Q: The target is the polymer-forming cytoskeletal protein from Treponema.

Target sequence: MKKSNKNKEKNVTVLGKETVFDGVMKFSETLQIDGKFNGAIDSQGALIISKTADCRVQYVKAASIVVEGAVAGSLSAVDKVDLKPQSSVRGDITAGRIRIADNVSFEGSVKMIRNSGFTEKNLFSISSGQLKEQLTRQ

Starting minibinder: ENYSVPITKDPKTGIITVRYEGEIYRFKLKEPGSIAYFRTEDFVLIMERDEDGVNILMVNPEDLQ

Folding the sequences together gives this model.
């Protein structure tokens, strides 16, 4: 088998659960952290803080952030922060949208980022004439 | 302008607590499709429950006209 299939493949970097990293991590695609991380993350891509991870950060910058484990510090995502079940976040979140699953411990401040106008695609379940009518009845 | 609004969610009850200008506001979203709003002069928080969690979005009040 000598076929090369590197086209269209998404690059994912994984810091394994036995890893202890201390410093500044920069990446352009997807980073998954399974171990202990202390420092800062500056990314143009997606960050996954997996269930086994324990992160203590001065800041995280990414396009999107998925938290399955524990993180303390500032999180900044251009698009979305997604807090999965059993995750724990202590600190400030700056994001366009935040999802908080059941059984999540989130405590911190939220700061809004608006790169484009509000659209119904993000809130299909509330994008009805009822929403508009409710807001105009102040 | 950026707004810093303390938000917590109780993992046992699912109650979302918003602290704003010295007061506490609580929201409970039980069923998928449920929506809650926290409206101020400067921003609106929209909280929507789906099948397994809550989405929270902060918008400007004029975007909802």
């Amino acid at each position: 088998m000598k076929k090369s299939n590197k086209n269209k493949e998404k690059n994912v970097t994984v810091l394994g659960k036995e890893t202890v990293f201390d410093g500044v991590m920069k990446f352009s695609e997807t980073l998954q952290i399974d171990g202990k991380f202390n420092g800062a993350i500056d990314s143009q891509g997606a960050l996954i803080i997996s269930k086994t991870a324990d992160c203590r950060v001065q800041y995280v910058k990414a396009a999107s952030i998925v938290v399955e484990g524990a993180v303390a510090g500032s999180l900044s995502a251009v698009d979305k922060v997604d807090l999965k079940p059993q995750s724990s976040v202590r600190g400030d979140i700056t994001a366009g949208r935040i999802r908080i699953a059941d059984n999540v411990s989130f405590e911190g401040s939220v700061k809004m980022i608006r790169n484009s106008g509000f659209t119904e695609k993000n809130l299909f379940s509330i994008s009805s004439g009822q929403l508009k009518e409710q807001l105009t009845r102040q | 302008e950026n707004y810093s609004v303390p938000i917590t969610k109780d993992p046992k009850t699912g109650i979302i607590t918003v602290r704003y200008e010295g007061e506490i506001y609580r929201f409970k979203l039980k069923e998928p499709g449920s929506i809650a709003y926290f409206r101020t002069e400067d921003f609106v928080l929209i909280m929507e429950r789906d099948e397994d969690g809550v989405n929270i979005l902060m918008v400007n009040p004029e975007d909802l006209q």

All structures here, and all judgements of whether an edit helps or harms binding, are computed rather than measured.

What verdict would you give the binder edit V54I?

A: Neutral; predicted binding is flat. Binder Val54, in strand 6, makes a backbone-to-backbone hydrogen bond with target Ile100, and isoleucine keeps it. That bond does not involve the side chain, which may be why the extra carbon matters little. The starting design remains the parent sequence, the one each edit is made on.

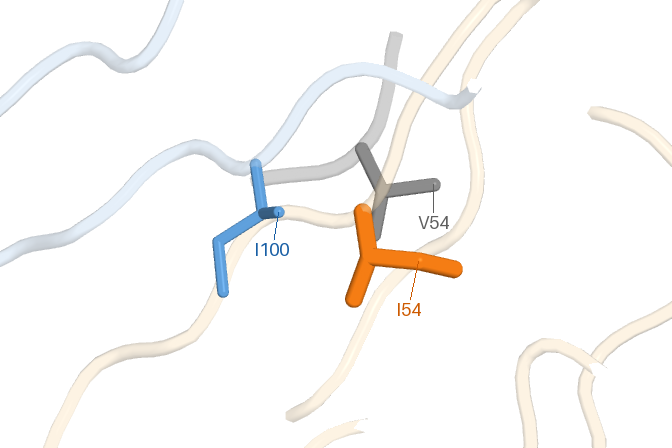
V54I beside target Ile100, with the old side chain in gray, the new one in orange and the target in blue. Dashes in these pictures mark polar contacts in a single prediction; only those that persist from model to model count as bonds in the text.

Q: Should the pair I24T and M58Q be avoided?

A: Not necessarily; it is predicted to be neutral. Binder position 24, in strand 3, has no lasting contact with the target either way. In strand 6, binder Gln58 lies against target Met112 as methionine does, and its amide adds a hydrogen bond to that residue's backbone. The bond may only repay the cost of taking the amide out of water. Neither edit is kept.

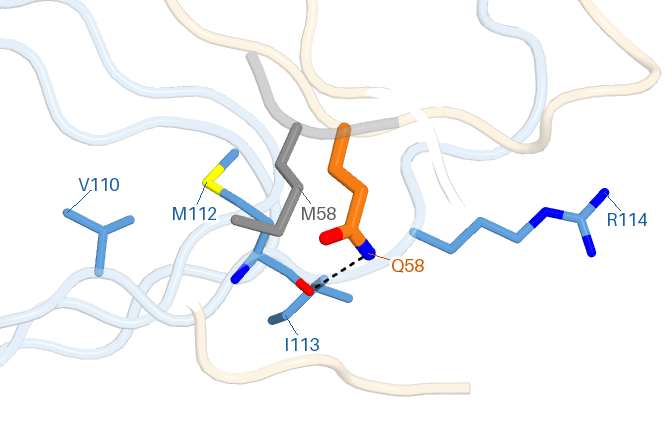
M58Q with target Val110, Met112, Ile113 and Arg114.

Q: How would you classify G53E: affinity-enhancing, affinity-reducing or neutral?

A: Affinity-reducing, by prediction, so it is dropped. Binder Gly53, in strand 6, just grazes target Arg99 through Asp102. Glutamate forms a salt bridge with target Arg99 and rests on Ala101, but also comes near the target's negatively charged Asp82. Meanwhile, binder Asp52 loses its bridge to Arg99, and binder Lys9 its bridge to Asp102. The new acid seems to displace existing pairings while adding repulsion.

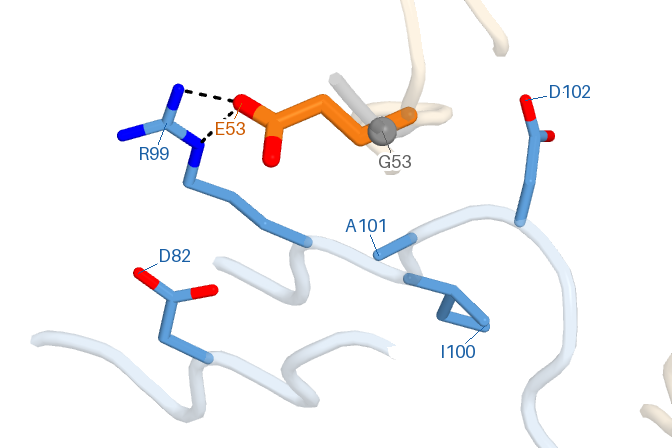
G53E with target Asp82, Arg99, Ala101 and Asp102.

Q: Is binding stronger or weaker with L57I and L64Y?

A: Neither; it is modelled as about equal. Binder Leu57, in strand 6, sits against target Arg97, Phe118 and Leu123, whereas isoleucine only skims the surface. Binder Leu64, in a loop, meets target Phe118 and Leu135, whereas tyrosine finds no stable partner. The contacts do not explain why these losses cost so little. The parent sequence stands.

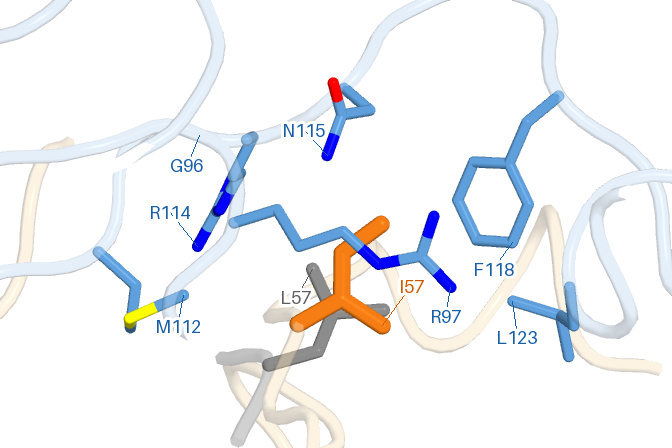
L57I amid target residues including Arg97, Phe118 and Leu123.

Q: What is the expected binding outcome of T8Y?

A: Probably unchanged binding. Binder Thr8, in strand 1, has no consistent target contact, and tyrosine only brushes target Gly108 and Ser109. The ring presumably buries too little surface to help, and it is not adopted.

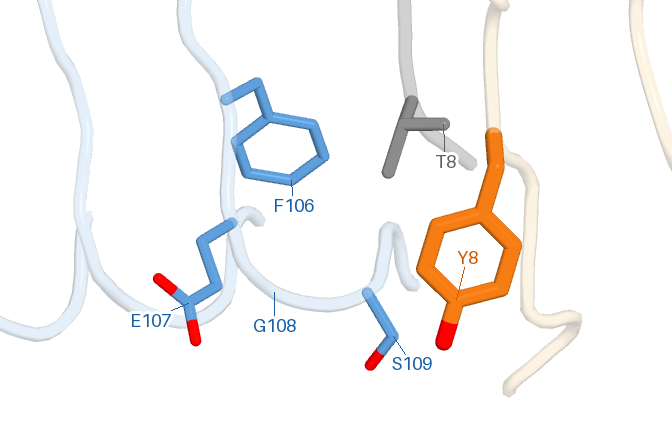
T8Y alongside target Phe106 through Ser109.

Q: What is your verdict on S4L together with V54I?

A: Neutral; computed binding holds level, and neither is retained. In strand 1, binder Ser4 lightly touches target Val110, while leucine leans on target Lys111, whose long carbon chain can accommodate a nonpolar neighbour. Binder Ile54 again preserves the backbone bond to target Ile100. Since V54I is neutral alone, the leucine appears to add little.

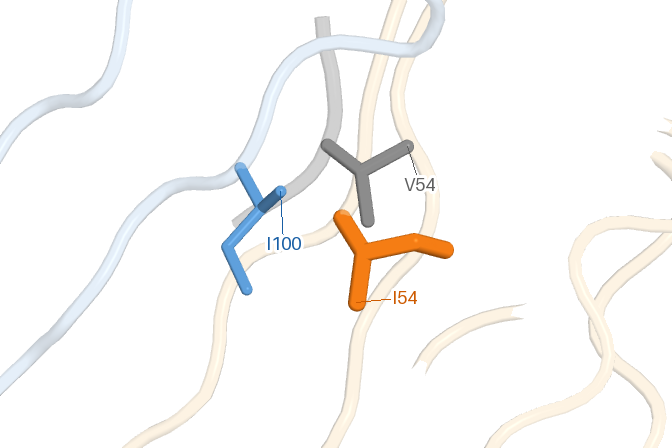
V54I next to target Ile100.

Q: Should P6F with N60L be avoided?

A: No, the pair boosts predicted binding. Binder Pro6, in strand 1, scarcely reaches target Ser109, but phenylalanine lies across target Glu107 and Gly108, where glycine's lack of a side chain plausibly leaves room for a ring. Binder Asn60, in a loop, has no regular partner, but leucine settles against target Arg114.

Binder Lys9 also gains a backbone bond with target Phe106, though it loses its salt bridge to target Asp102. Removing proline may help the strand pair, but this round cannot apportion credit. Both edits enter the parent sequence.

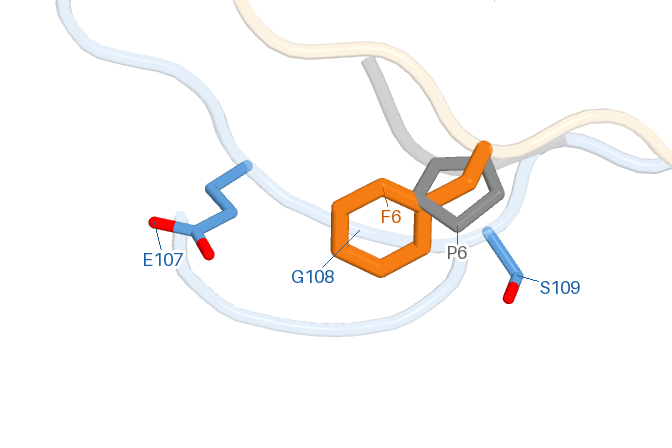
P6F with target Glu107, Gly108 and Ser109.

Q: Is V5G plus I7L affinity-enhancing, affinity-reducing or neutral?

A: Affinity-reducing in the prediction. In the parent sequence, binder Val5 pairs its backbone with target Val110, while binder Ile7 pairs with target Gly108 and contacts Phe106 and Val110. After the edits, Gly5 makes only glancing contact, and Leu7 takes over the Val110 bond and touches target Met112. Binder Lys9 loses its backbone bond with Phe106. Strand 1 seems to slip out of register, perhaps because flexible glycine supports a strand poorly. The pair is discarded.

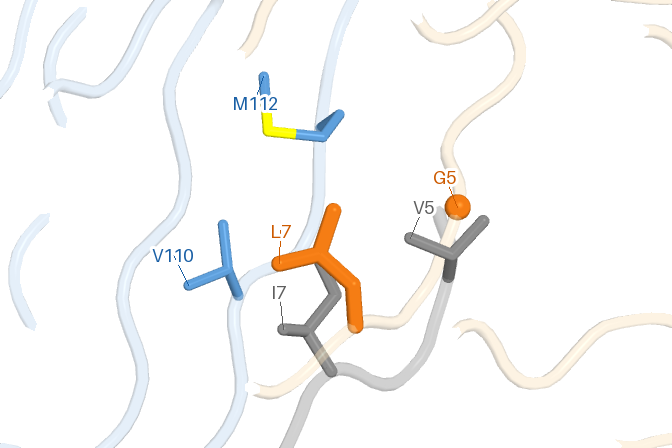
I7L and V5G near target Val110 and Met112, with the old binder laid onto the new pose.

Q: Stronger or weaker: which describes binding with L45F and R49T?

A: Far weaker, as predicted, and both are rejected. In strand 5 of the parent sequence, binder Leu45 grazes target Met112 and binder Arg49 forms a salt bridge with target Asp102. The variant cannot be placed reliably on the target, so there are no new contacts to explain the drop or single out either edit.

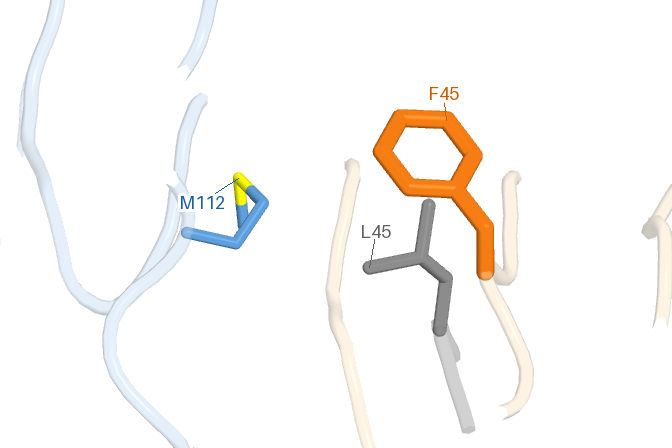
L45F with target Met112.

Q: What outcome is expected from I7L with I24T?

A: Probably improved binding, and both are carried forward. Binder Leu7 keeps isoleucine's contacts with target Phe106 and Val110 and its backbone bond to Gly108. Binder position 24 goes from no persistent contact to a faint one with target Gln138. Nearby, binder Ser4 and Thr8 now meet target Lys111 and Glu107, respectively.

Leucine may seat strand 1 better when binder Val5 is there to hold the register. Neither edit is tried alone, though, so the source of the gain is uncertain.

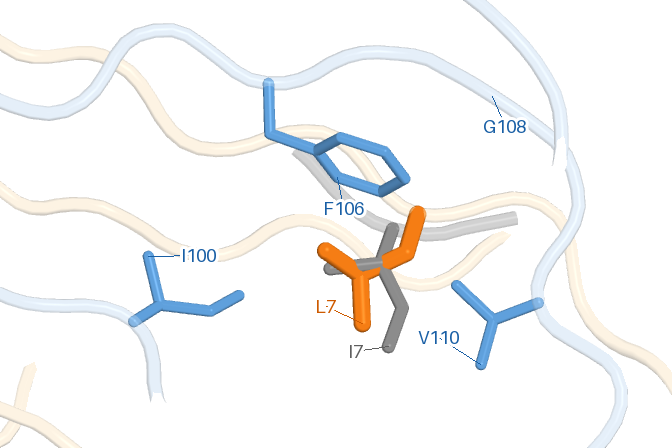
I7L with target Ile100, Phe106, Gly108 and Val110.

Q: What verdict does T8I get?

A: Neutral; modelled binding is flat. Binder Thr8 now rests against target Glu107, and isoleucine does the same. Both are beta-branched and suit a strand, which may make them interchangeable here. Threonine stays.

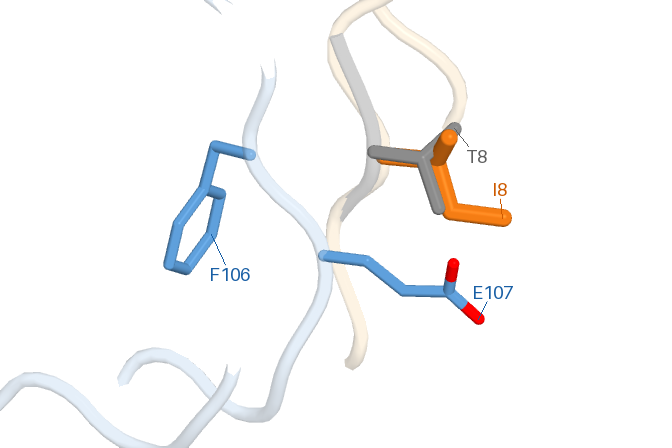
T8I beside target Phe106 and Glu107.

Q: Is R49Q an edit to avoid?

A: Not necessarily; its predicted effect is neutral. The salt bridge from binder Arg49 to target Asp102 becomes a hydrogen bond from glutamine, and binder Lys9 and Gly53 gain hydrogen bonds to the same target residue. These polar contacts may make up for the missing charge. The parent sequence keeps arginine.

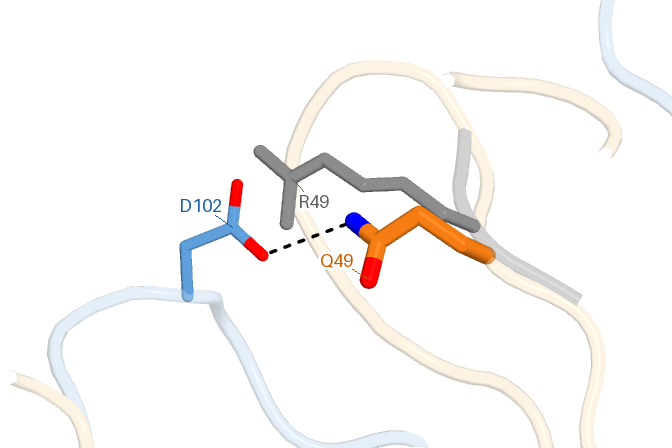
R49Q with target Asp102.

Q: How would you classify the effect of T8I plus G33Y on affinity?

A: Neutral, by computation. Binder Ile8 again matches threonine's contact with target Glu107, and binder position 33, in strand 4, has no settled contact as either glycine or tyrosine. The added ring apparently finds nothing to hold, and both edits are set aside.

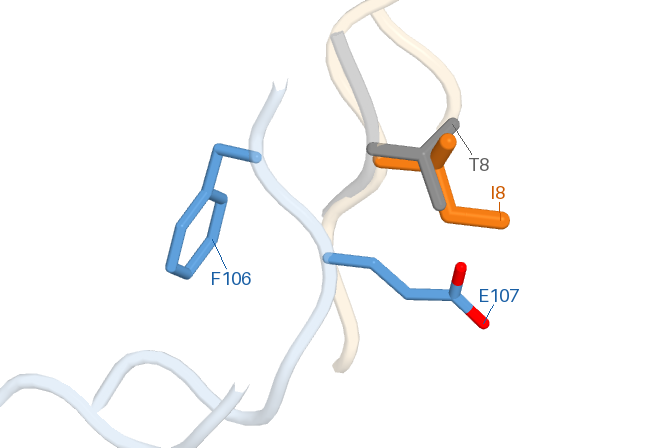
T8I shown with target Phe106 and Glu107.

Q: Does I35F make binding stronger or weaker?

A: Weaker, the prediction says. Binder Ile35, in strand 4, has no sustained target contact at this stage, while phenylalanine reaches target Ile126, Gln130 and Leu131. Those contacts look reasonable for a nonpolar ring and do not explain the loss. Touching more of the target is no guarantee of a gain, and isoleucine remains.

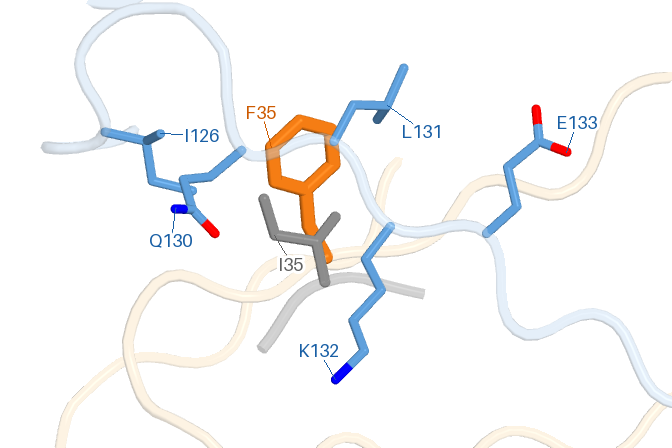
I35F with target residues including Ile126, Gln130 and Leu131.

Q: What is the expected result of E23R and Q65M?

A: Probably unchanged binding. Binder Glu23, in strand 3, has no firm partner, and arginine there brings a positive charge near target Arg137. At the binder's tail, Gln65 brushes target Glu120, and methionine gives that up. Both sites seem too loosely engaged to matter much. The parent sequence is unaltered.

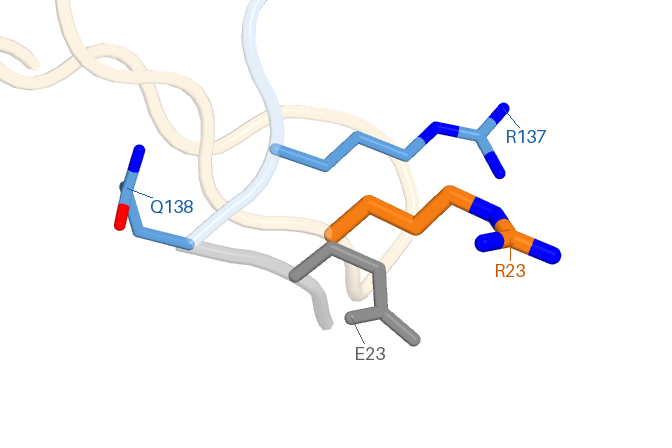
E23R near target Arg137 and Gln138.

Q: How do you judge S4F combined with R49K?

A: Unfavourable; predicted binding goes down, so neither is kept. Binder Phe4 contacts target Lys111 as serine does, and binder Lys49 preserves the salt bridge with target Asp102. Elsewhere, binder Leu7 loses its contact with target Val110. That also happens in the neutral R49Q round, so the contacts offer no clear cause.

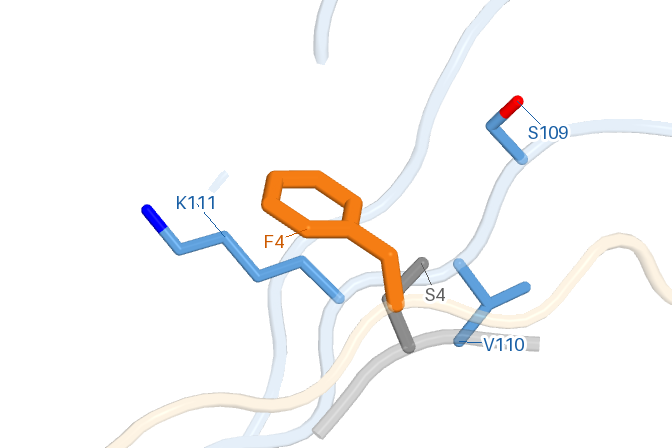
S4F with target Ser109, Val110 and Lys111.

Q: Should G14N be avoided?

A: No, it raises computed binding and joins the parent sequence. Binder Gly14, in strand 2, has no steady hold on the target. Asparagine nestles against target Asp102 and hydrogen-bonds to the backbone of Asn103. Binder Lys9 and Pro11 also gain hydrogen bonds to target Val104 and Asn103, respectively. A small, uncharged amide appears well suited to this polar target loop.

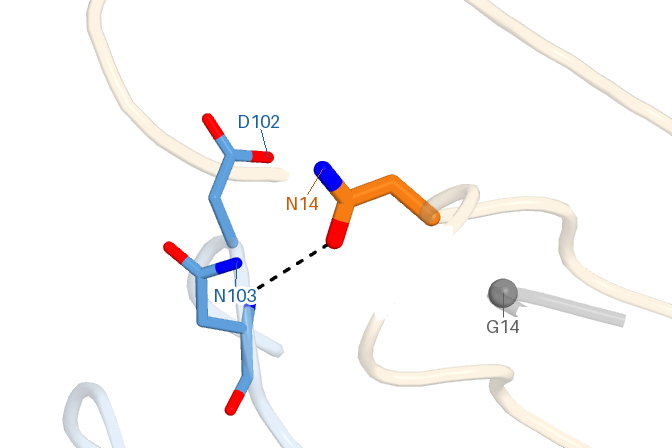
G14N beside target Asp102 and Asn103.

Q: Is M58I with L60D affinity-enhancing, affinity-reducing or neutral?

A: Affinity-reducing, as modelled, and the pair is dropped. Binder Met58 lies against target Met112 and Arg114 and pairs its backbone with Asn115; isoleucine retains only the Met112 contact. Binder Asp60 replaces leucine's packing against Arg114 with a salt bridge, but binder Asp63 loses its own bridge to that arginine. The binder shifts, and its Ile46 and Val59 part from target Phe118. As with G53E, a new acid may be competing for an occupied partner, although either edit could be responsible.

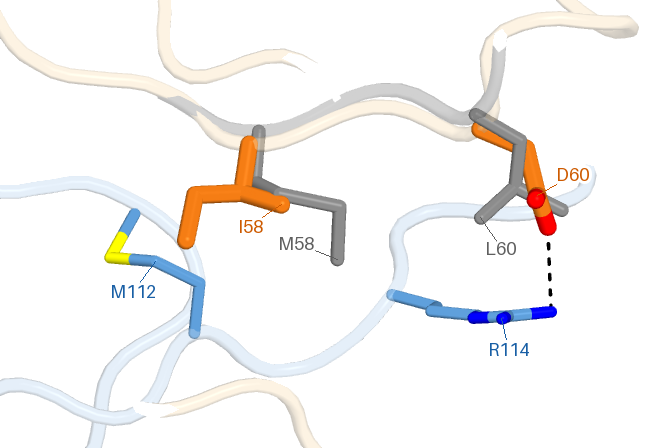
M58I and L60D with target Met112 and Arg114, the old binder laid onto the new pose.

Q: Which design is best overall?

A: The one carrying P6F, I7L, G14N, I24T and N60L. It is predicted to bind far better than the starting design, and its interface is modelled with confidence.

Final sequence: ENYSVFLTKDPKTNIITVRYEGETYRFKLKEPGSIAYFRTEDFVLIMERDEDGVNILMVLPEDLQ

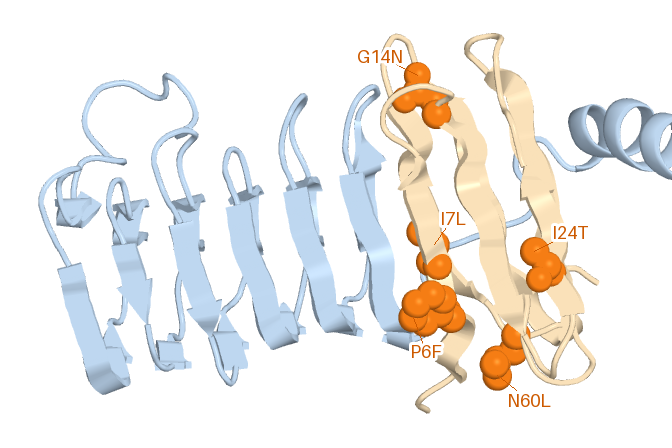
The whole final complex, with the target in pale blue, the binder in pale orange and side chains that differ from the start as orange spheres.

Q: What does this target want from a binder?

A: The predictions favor backbone pairing along binder strands 1 and 6. Binder Tyr3, Val5, Leu7 and Lys9 pair with target Met112, Val110, Gly108 and Phe106, while binder Val54 and Ile56 pair with target Ile100 and Ile98.

Around that frame, they favor nonpolar side chains: a ring at binder position 6 over target Glu107 and Gly108, leucine at 7 against target Phe106 and Val110, and leucine at 60 along target Arg114, though each arrives as half of a pair. Binder Leu45 and Met58 cover target Met112, and binder Ile46, Leu57, Val59 and Leu64 gather around target Phe118.

The polar patch favors matched partners. Binder Asp50 and Asp52 face target Arg99, arginine or glutamine at binder position 49 meets target Asp102, and binder Asn14, the only gain traced to a single edit, bonds to target Asn103.

The predictions disfavor glutamate at binder position 53 and phenylalanine at 35. They also count against V5G with I7L, S4F with R49K, M58I with L60D and, most heavily, L45F with R49T. Overall, they favor additions that leave the strand register intact and do not compete for an arginine that is already paired.